Side-chain changes in a minibinder against tubulin-specific chaperone A

The target was tubulin-specific chaperone A from Helotiales, or possibly one domain of it.

Target sequence: MSFSSRASESPVHCPLRAPISTRHTTIPTRSPRALHRLYSEKSSADGLIESIQDQYAVARDEFEIASEETERQTAYAQADRNAAREELNKLKGMYDEALEGENGEEIQMRVGNRIRELDHAVQALEELAKRGD

Starting binder sequence: QIMRQLNRDVEHIIEHPRRFTIKKLQRDIKFADELLEEYRHDPEAYAFILRIRAIKIRMLREAQA

Modelled complex:
């Protein structure tokens, strides 16, 4: 008996390939009031982006855990999928709120695609679980 | 079958121990209590769930030390 197995496993189409920036920017200050007026009122989305990216990392980690447990068909896979959905819903809530603020266009451009990709990945994992074991 | 799923959980722990973070272990221990209630009338499954729960409690204590 012989089987030709196409061992080309599924590609690494994980939406988690997107890098997550955790860098903090330090800006020298000569005049706190003037810099505050120019810097912090309209141009800075960095704090919101940092918070969203931190939650994205949390949700991404939970998705990876749930994906592995689902693939292995463990007894805990459903609880892990629920946890990934919870963190994704928290992330989407933070994102939706940030979109309503004055920096919404910048927020969407910097993190929107990444969030949509993770949302699709979690949805696909949930659909896979419904069809399989 | 729950017994196959529990065996796969043990295999996962052995093969990918780094995936069992403190947060994941806490969630699994909590969920094990739900599984124990669900399978309270299945002695083999109940005992296996208890054994895995004990392993995860030990892993959690070591991770927090």
């Amino acid at each position: 008996m012989s089987f030709s197995s196409r061992a080309s496993e599924s590609p690494v189409h994980c939406p988690l390939r997107a890098p997550i920036s955790t860098r903090h920017t330090t800006i020298p200050t000569r005049s706190p009031r003037a810099l505050h007026r120019l810097y912090s009122e309209k141009s800075s989305a960095d704090g919101l982006i940092e918070s969203i990216q931190d939650q994205y990392a949390v949700a991404r980690d939970e998705f990876e855990i749930a994906s592995e447990e689902t693939e292995r068909q463990t007894a805990y896979a459903q609880a892990d999928r629920n946890a990934a959905r919870e963190e994704l819903n928290k992330l989407k809530g933070m994102y939706d709120e940030a979109l309503e603020g004055e920096n919404g266009e910048e927020i969407q451009m910097r993190v929107g695609n990444r969030i949509r990709e993770l949302d699709h990945a979690v949805q696909a994992l949930e659909e896979l679980a419904k069809r399989g074991d | 079958q729950i017994m196959r799923q529990l065996n796969r959980d043990v295999e996962h722990i052995i093969e990918h121990p780094r995936r069992f973070t403190i947060k994941k272990l806490q969630r699994d221990i909590k969920f094990a209590d739900e599984l124990l209630e669900e399978y309270r009338h299945d002695p083999e499954a109940y005992a296996f769930i208890l054994r895995i729960r004990a392993i995860k409690i030990r892993m959690l204590r070591e991770a927090q030390a």

All structures and outcomes were computed rather than measured, with the effect of each change inferred from a predicted complex.

The first variant carried D28→Y in the binder's second helix, where the aspartate lay against the target's Y76 and close to the like charge of its D80. Predicted binding was weaker than for the starting design, which remained the baseline. The tyrosine still met Y76 and formed a hydrogen bond to D80, but the binder's R19 lost its salt bridge to the target's E64. Accommodating the ring may have cost more than was gained by removing the repulsion.

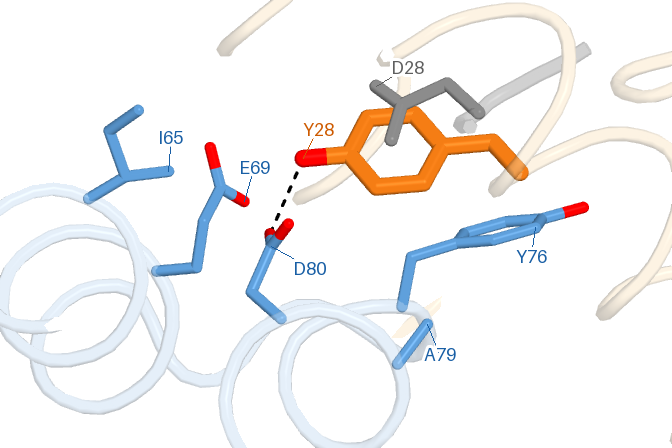
Binder change D28→Y, with the old side chain in gray, the new one in orange, and target residues I65, E69, Y76, A79 and D80 in blue. Throughout, dashed lines are the polar contacts of just the one model drawn; the text counts only contacts that most of the models share.

In the first helix, D9→Y replaced an aspartate that rested on the target's Y76, near the negative charge of its E69. This variant ranked far lower and was discarded. No reliable binding arrangement emerged, so new contacts could not be assigned. The site may have had too little room for a ring, or may have depended on the carboxylate itself.

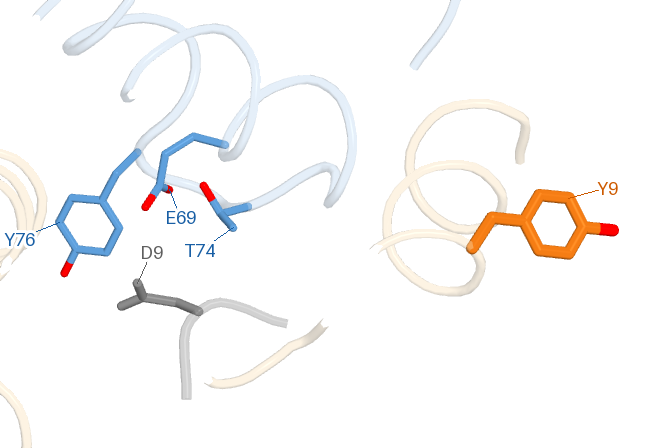
Binder change D9→Y, laid onto the earlier design's pose, with target residues E69, T74 and Y76.

The change A32→S added a hydroxyl to a second-helix residue that only grazed the target's Y76. Predicted binding was much stronger, and the variant became the baseline. The serine formed a hydrogen bond to Y76, while the binder's D9 gained hydrogen bonds to the target's T74 and the backbone of A75. A small polar group probably secured the tyrosine without crowding it, helping the adjacent target loop to settle against the first helix.

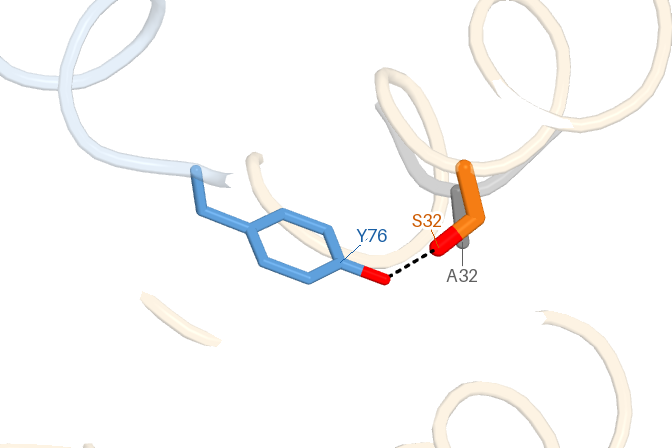
Binder change A32→S beside target residue Y76.

On the third helix, K56→F altered a lysine that had only marginal contact with the target's Y76. The change was predicted to be very harmful and was not retained. The binder could no longer be placed with confidence, which so slight a contact did not explain. The lysine may have contributed through its charge, since the facing target surface was acidic, or through the binder's own fold.

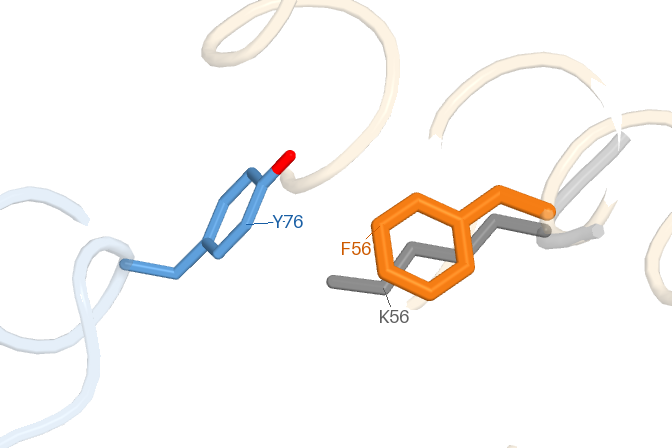
Binder change K56→F, laid onto the earlier design's pose, with target residue Y76.

Binder position 9 was next changed by D9→T. In the baseline, this aspartate lay against the target's T74, A75 and Y76 and was hydrogen-bonded to T74 and the A75 backbone, although it remained near E69. The variant ranked far lower and was dropped. Its binding mode was also unresolved. Because a small replacement had fared as poorly as a large one, bulk alone was an unlikely explanation. The carboxylate's hydrogen bonds probably outweighed its repulsion from E69.

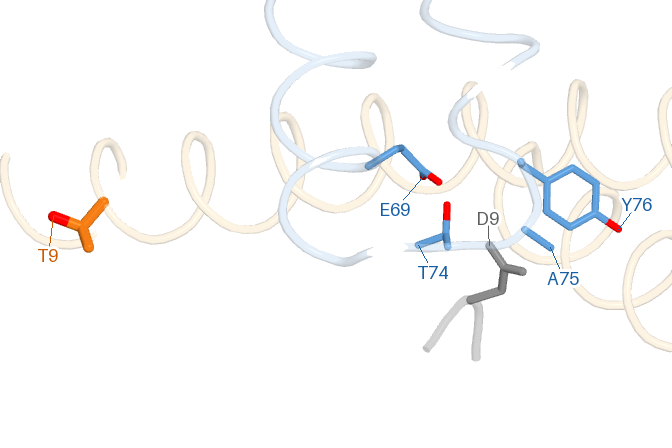
Binder change D9→T, laid onto the earlier design's pose, with target residues E69, T74, A75 and Y76.

In the loop between the binder's first two helices, F20→Y modified a ring that scarcely reached the target's E69. Predicted binding was stronger, and the change joined S32 in the baseline. The tyrosine made no closer contact. Elsewhere, the binder's Q5 gained a backbone hydrogen bond with the target's A75 and its R8 came to lie on R72, while R8 and H12 lost hydrogen bonds to the target's Q73 and E69, respectively. The benefit may have been indirect, since the contacts of the ring itself did not account for it.

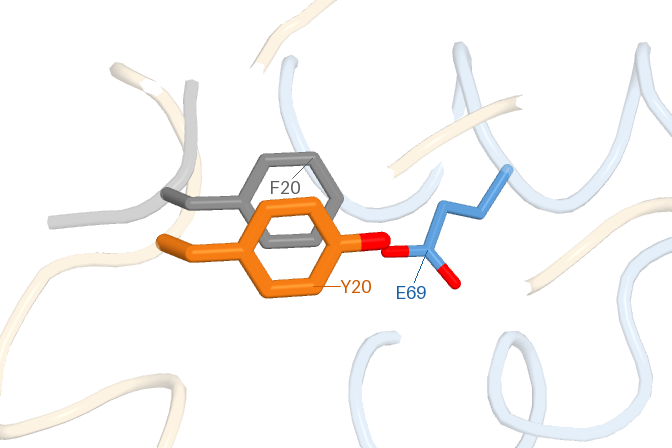
Binder change F20→Y near target residue E69.

The change E11→K reversed the charge of a first-helix residue at the edge of the target's R72. It was predicted to be strongly harmful, and the glutamate was kept. The lysine also made little contact, but the binder's Q5 lost its backbone bond with the target's A75, and L6 and R8 drew away from A75 and R72. Repulsion between lysine and arginine, which needs no direct contact, plausibly displaced this end of the helix.

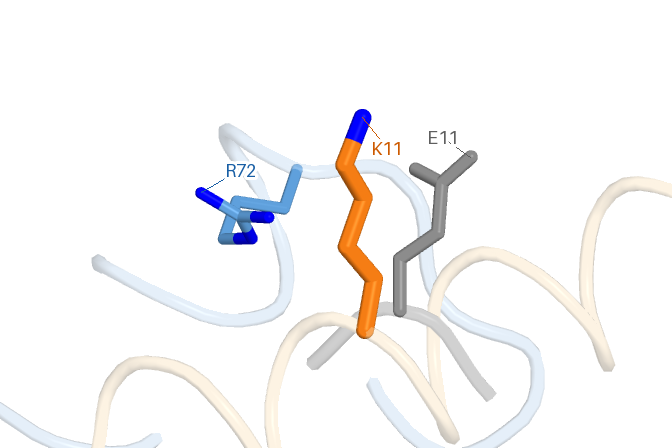
Binder change E11→K near target residue R72.

At the binder's N terminus, Q1→D replaced a glutamine with no persistent contact to the target. The variant ranked about level with the baseline and was not adopted. The aspartate found no lasting partner either, so the added charge was probably too peripheral to matter.

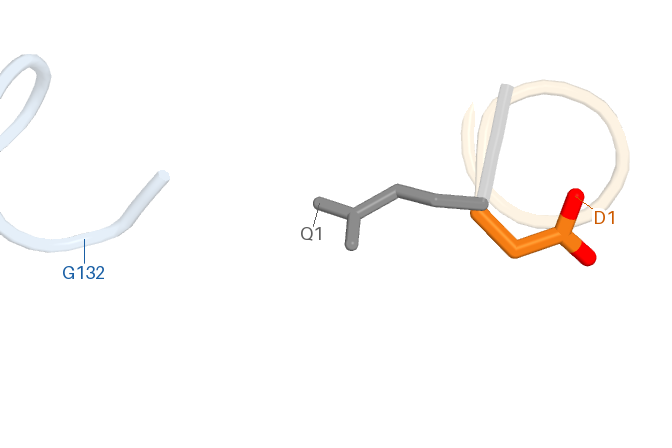
Binder change Q1→D, shown with target residue G132.

With S32→W, a large ring took the place of the binder serine that touched and hydrogen-bonded to the target's Y76. Predicted binding was much weaker, so the serine stayed. The tryptophan made both kinds of contact with Y76, but the binder's Q5, L6 and R8 lost interactions with the target's T74 and A75. Its bulk probably pushed that loop away from the first helix. Together with the result for alanine, this suggested that the position needed a side chain both small and able to hydrogen-bond.

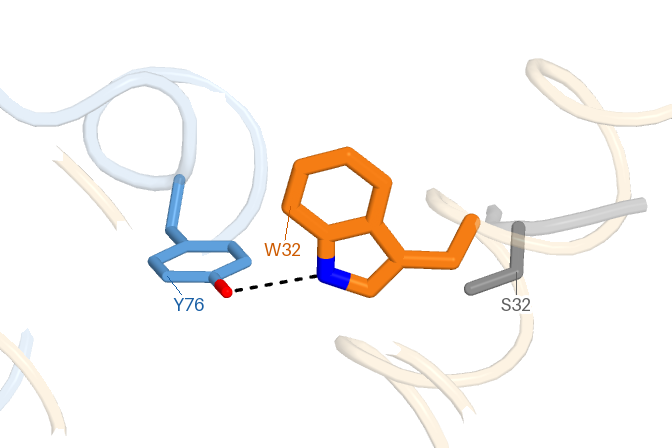
Binder change S32→W beside target residue Y76, with the old binder laid onto the new pose.

The change Y20→Q removed the aromatic ring from the binder's loop, where it had only brushed the target's E69. This variant ranked far below the baseline and was set aside. It yielded no dependable model of the complex. As both phenylalanine and tyrosine had supported binding in the predictions, the ring may have served to hold the loop and its flanking helices in shape.

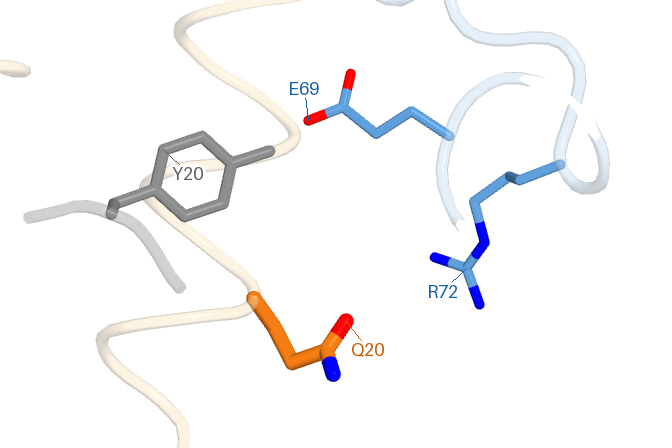
Binder change Y20→Q, laid onto the earlier design's pose, with target residues E69 and R72.

In the second helix, R27→V replaced an arginine that formed salt bridges with the target's E62 and D80 and lay across its A79 and A83. The change was predicted to be harmful and was not carried forward. Valine preserved the contacts with the alanines but could not pair with the acids. Nonpolar contact thus appeared to supply only part of what the arginine contributed.

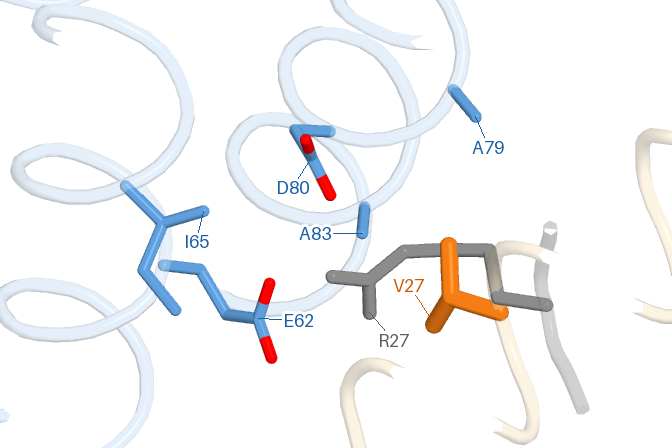
Binder change R27→V among target residues E62, I65, A79, D80 and A83.

One turn further along, F31→N exchanged a ring that covered the target's Y76, Q78 and A79 for a small amide. Predicted binding was weaker, and the baseline was unchanged. The asparagine reached only Y76, and the binder's Q5, L6 and D9 lost interactions with the target's T74 and A75. The broad nonpolar face of phenylalanine probably both covered this patch and steadied the neighbouring loop.

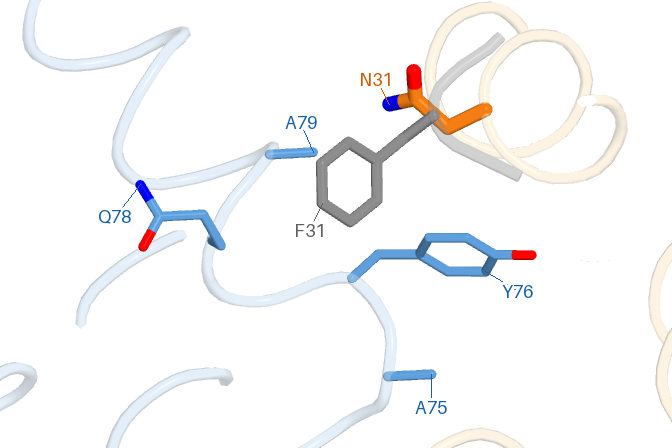
Binder change F31→N with target residues A75, Y76, Q78 and A79.

The change H12→S shortened a first-helix residue that sat against the target's E69 and R72. The variant ranked lower and was not pursued. Serine made a hydrogen bond to E69 but no longer rested on either residue, and the binder's D9 lost its hydrogen bond to the target's T74. The new polar contact apparently did not compensate for the surface that the histidine ring had filled.

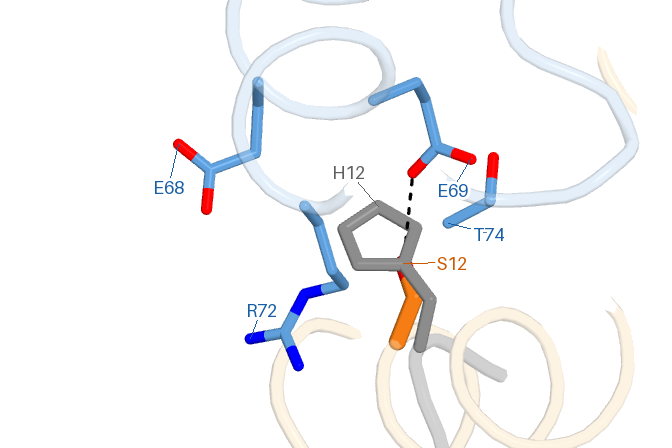
Binder change H12→S with target residues E68, E69, R72 and T74.

A charge reversal in the second helix, K24→E, altered a lysine that lay on the target's I65 and formed salt bridges with its E69 and D80. It was predicted to be severely harmful and was rejected. The position of the binder on the target became uncertain. A glutamate between these acids would have turned attraction into repulsion, all the more so with the binder's own D28 nearby.

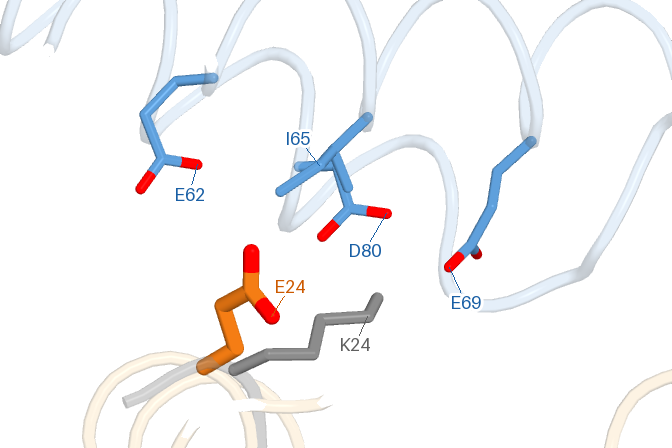
Binder change K24→E, laid onto the earlier design's pose, with target residues E62, I65, E69 and D80.

In the first helix, R8→L replaced an arginine that extended along the target's R72, Q73 and T74. Predicted binding was far weaker, and the arginine was retained. Leucine made only glancing contact with this stretch, and the binder's Q5, L6 and D9 lost interactions with the target's T74 and A75. A long side chain with a polar tip seemed better suited to this polar segment than a short, branched hydrocarbon.

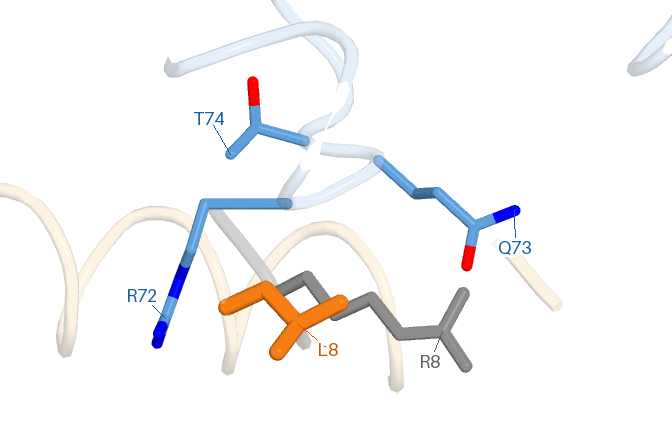
Binder change R8→L with target residues R72, Q73 and T74.

The change Q5→A trimmed a first-helix residue that touched the target's A75 and was joined to it by a backbone-to-backbone hydrogen bond. The variant ranked higher and became the baseline, keeping Y20 and S32. Alanine preserved both interactions. The binder's R8 gained a hydrogen bond to the backbone of the target's Q73, although D9 lost its bond to T74. The glutamine's longer side chain was apparently dispensable, and a small residue that favors helices may have fitted the target loop more closely.

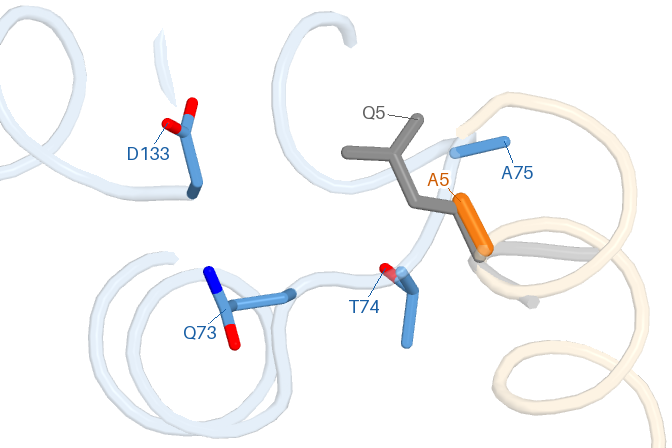
Binder change Q5→A with target residues Q73, T74, A75 and D133.

Near the start of the second helix, K23→H replaced a lysine that formed salt bridges with the target's E62 and E87. The change was predicted to be harmless but brought no advantage, so the lysine stayed. Histidine lost these bridges and only just reached E62. They may have been worth little because they were exposed to solvent, and because the binder's R27 also paired with E62.

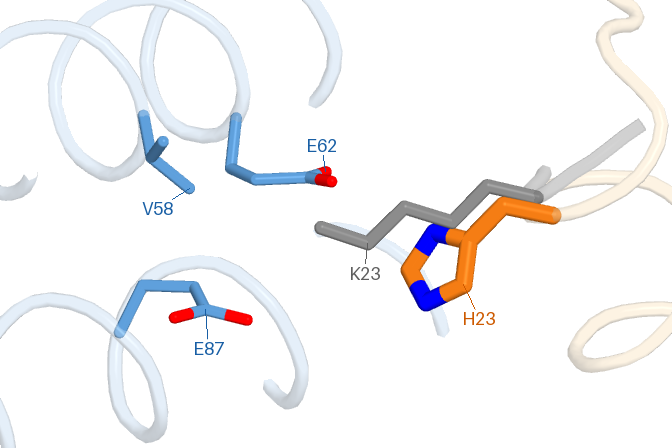
Binder change K23→H with target residues V58, E62 and E87.

The change E11→D shortened the first-helix glutamate, which in this baseline formed a salt bridge with the target's R72. Predicted binding was essentially unchanged, and the variant was not adopted. The aspartate made only slight contact with R72, and the binder's A5 lost its backbone bond to the target's A75. Set beside the result for lysine, this suggested that the sign of the charge mattered more than a direct salt bridge.

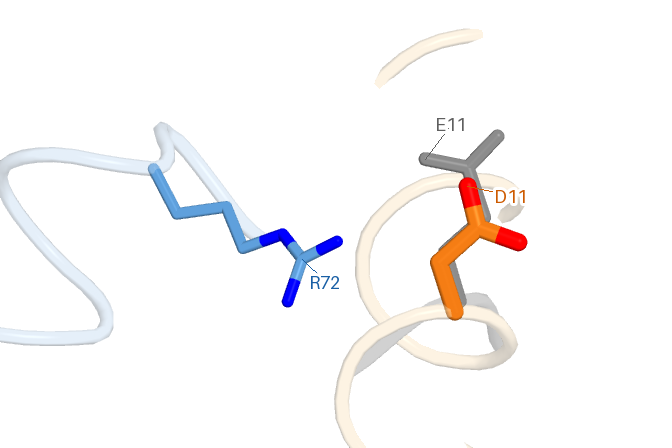
Binder change E11→D near target residue R72.

The best design overall combined A32→S, F20→Y and Q5→A. It ranked far higher than the starting design, and its interface was predicted with confidence.

Final binder sequence: QIMRALNRDVEHIIEHPRRYTIKKLQRDIKFSDELLEEYRHDPEAYAFILRIRAIKIRMLREAQA

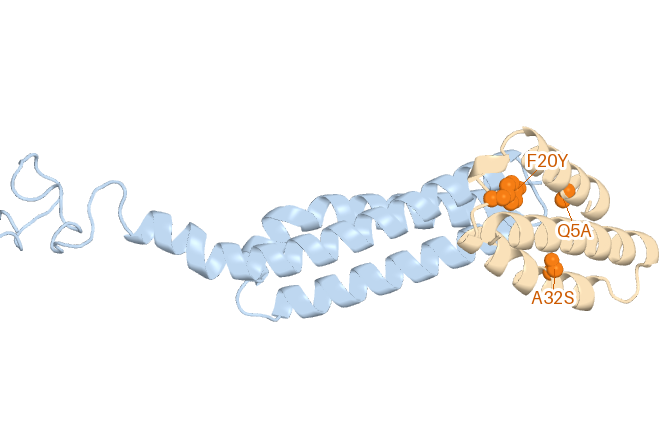
The whole final complex, with the target in pale blue, the binder in pale orange, and the side chains that differ from the start as orange spheres.

The predictions favored a binder that enclosed the target's Y76 and held the loop from Q73 to A75 against its first helix. Around Y76, this meant a small hydrogen-bonding serine at binder position 32 and a broad nonpolar ring at 31, with D28, L35 and I52 also in contact. Along the loop, they favored alanine at 5, arginine at 8 and aspartate at 9, each hydrogen-bonded to the target's backbone. On the target's helices, they favored the positive charges of binder residues K24 and R27 against E62, E69 and D80, histidine at 12 against E69 and R72, and an acid at 11 near R72. An aromatic residue at 20, preferably tyrosine, and the lysine at 56 also mattered despite little direct contact, whereas positions 1 and 23 tolerated the replacements tried.

The predictions disfavored large rings at binder positions 28, 32 and 56, charge reversal at 11 or 24, and shorter side chains at 8, 12, 20, 27 and 31. They also argued against assuming that an acid near a target acid should be removed, since every replacement tried for the binder's D9 or D28 weakened predicted binding.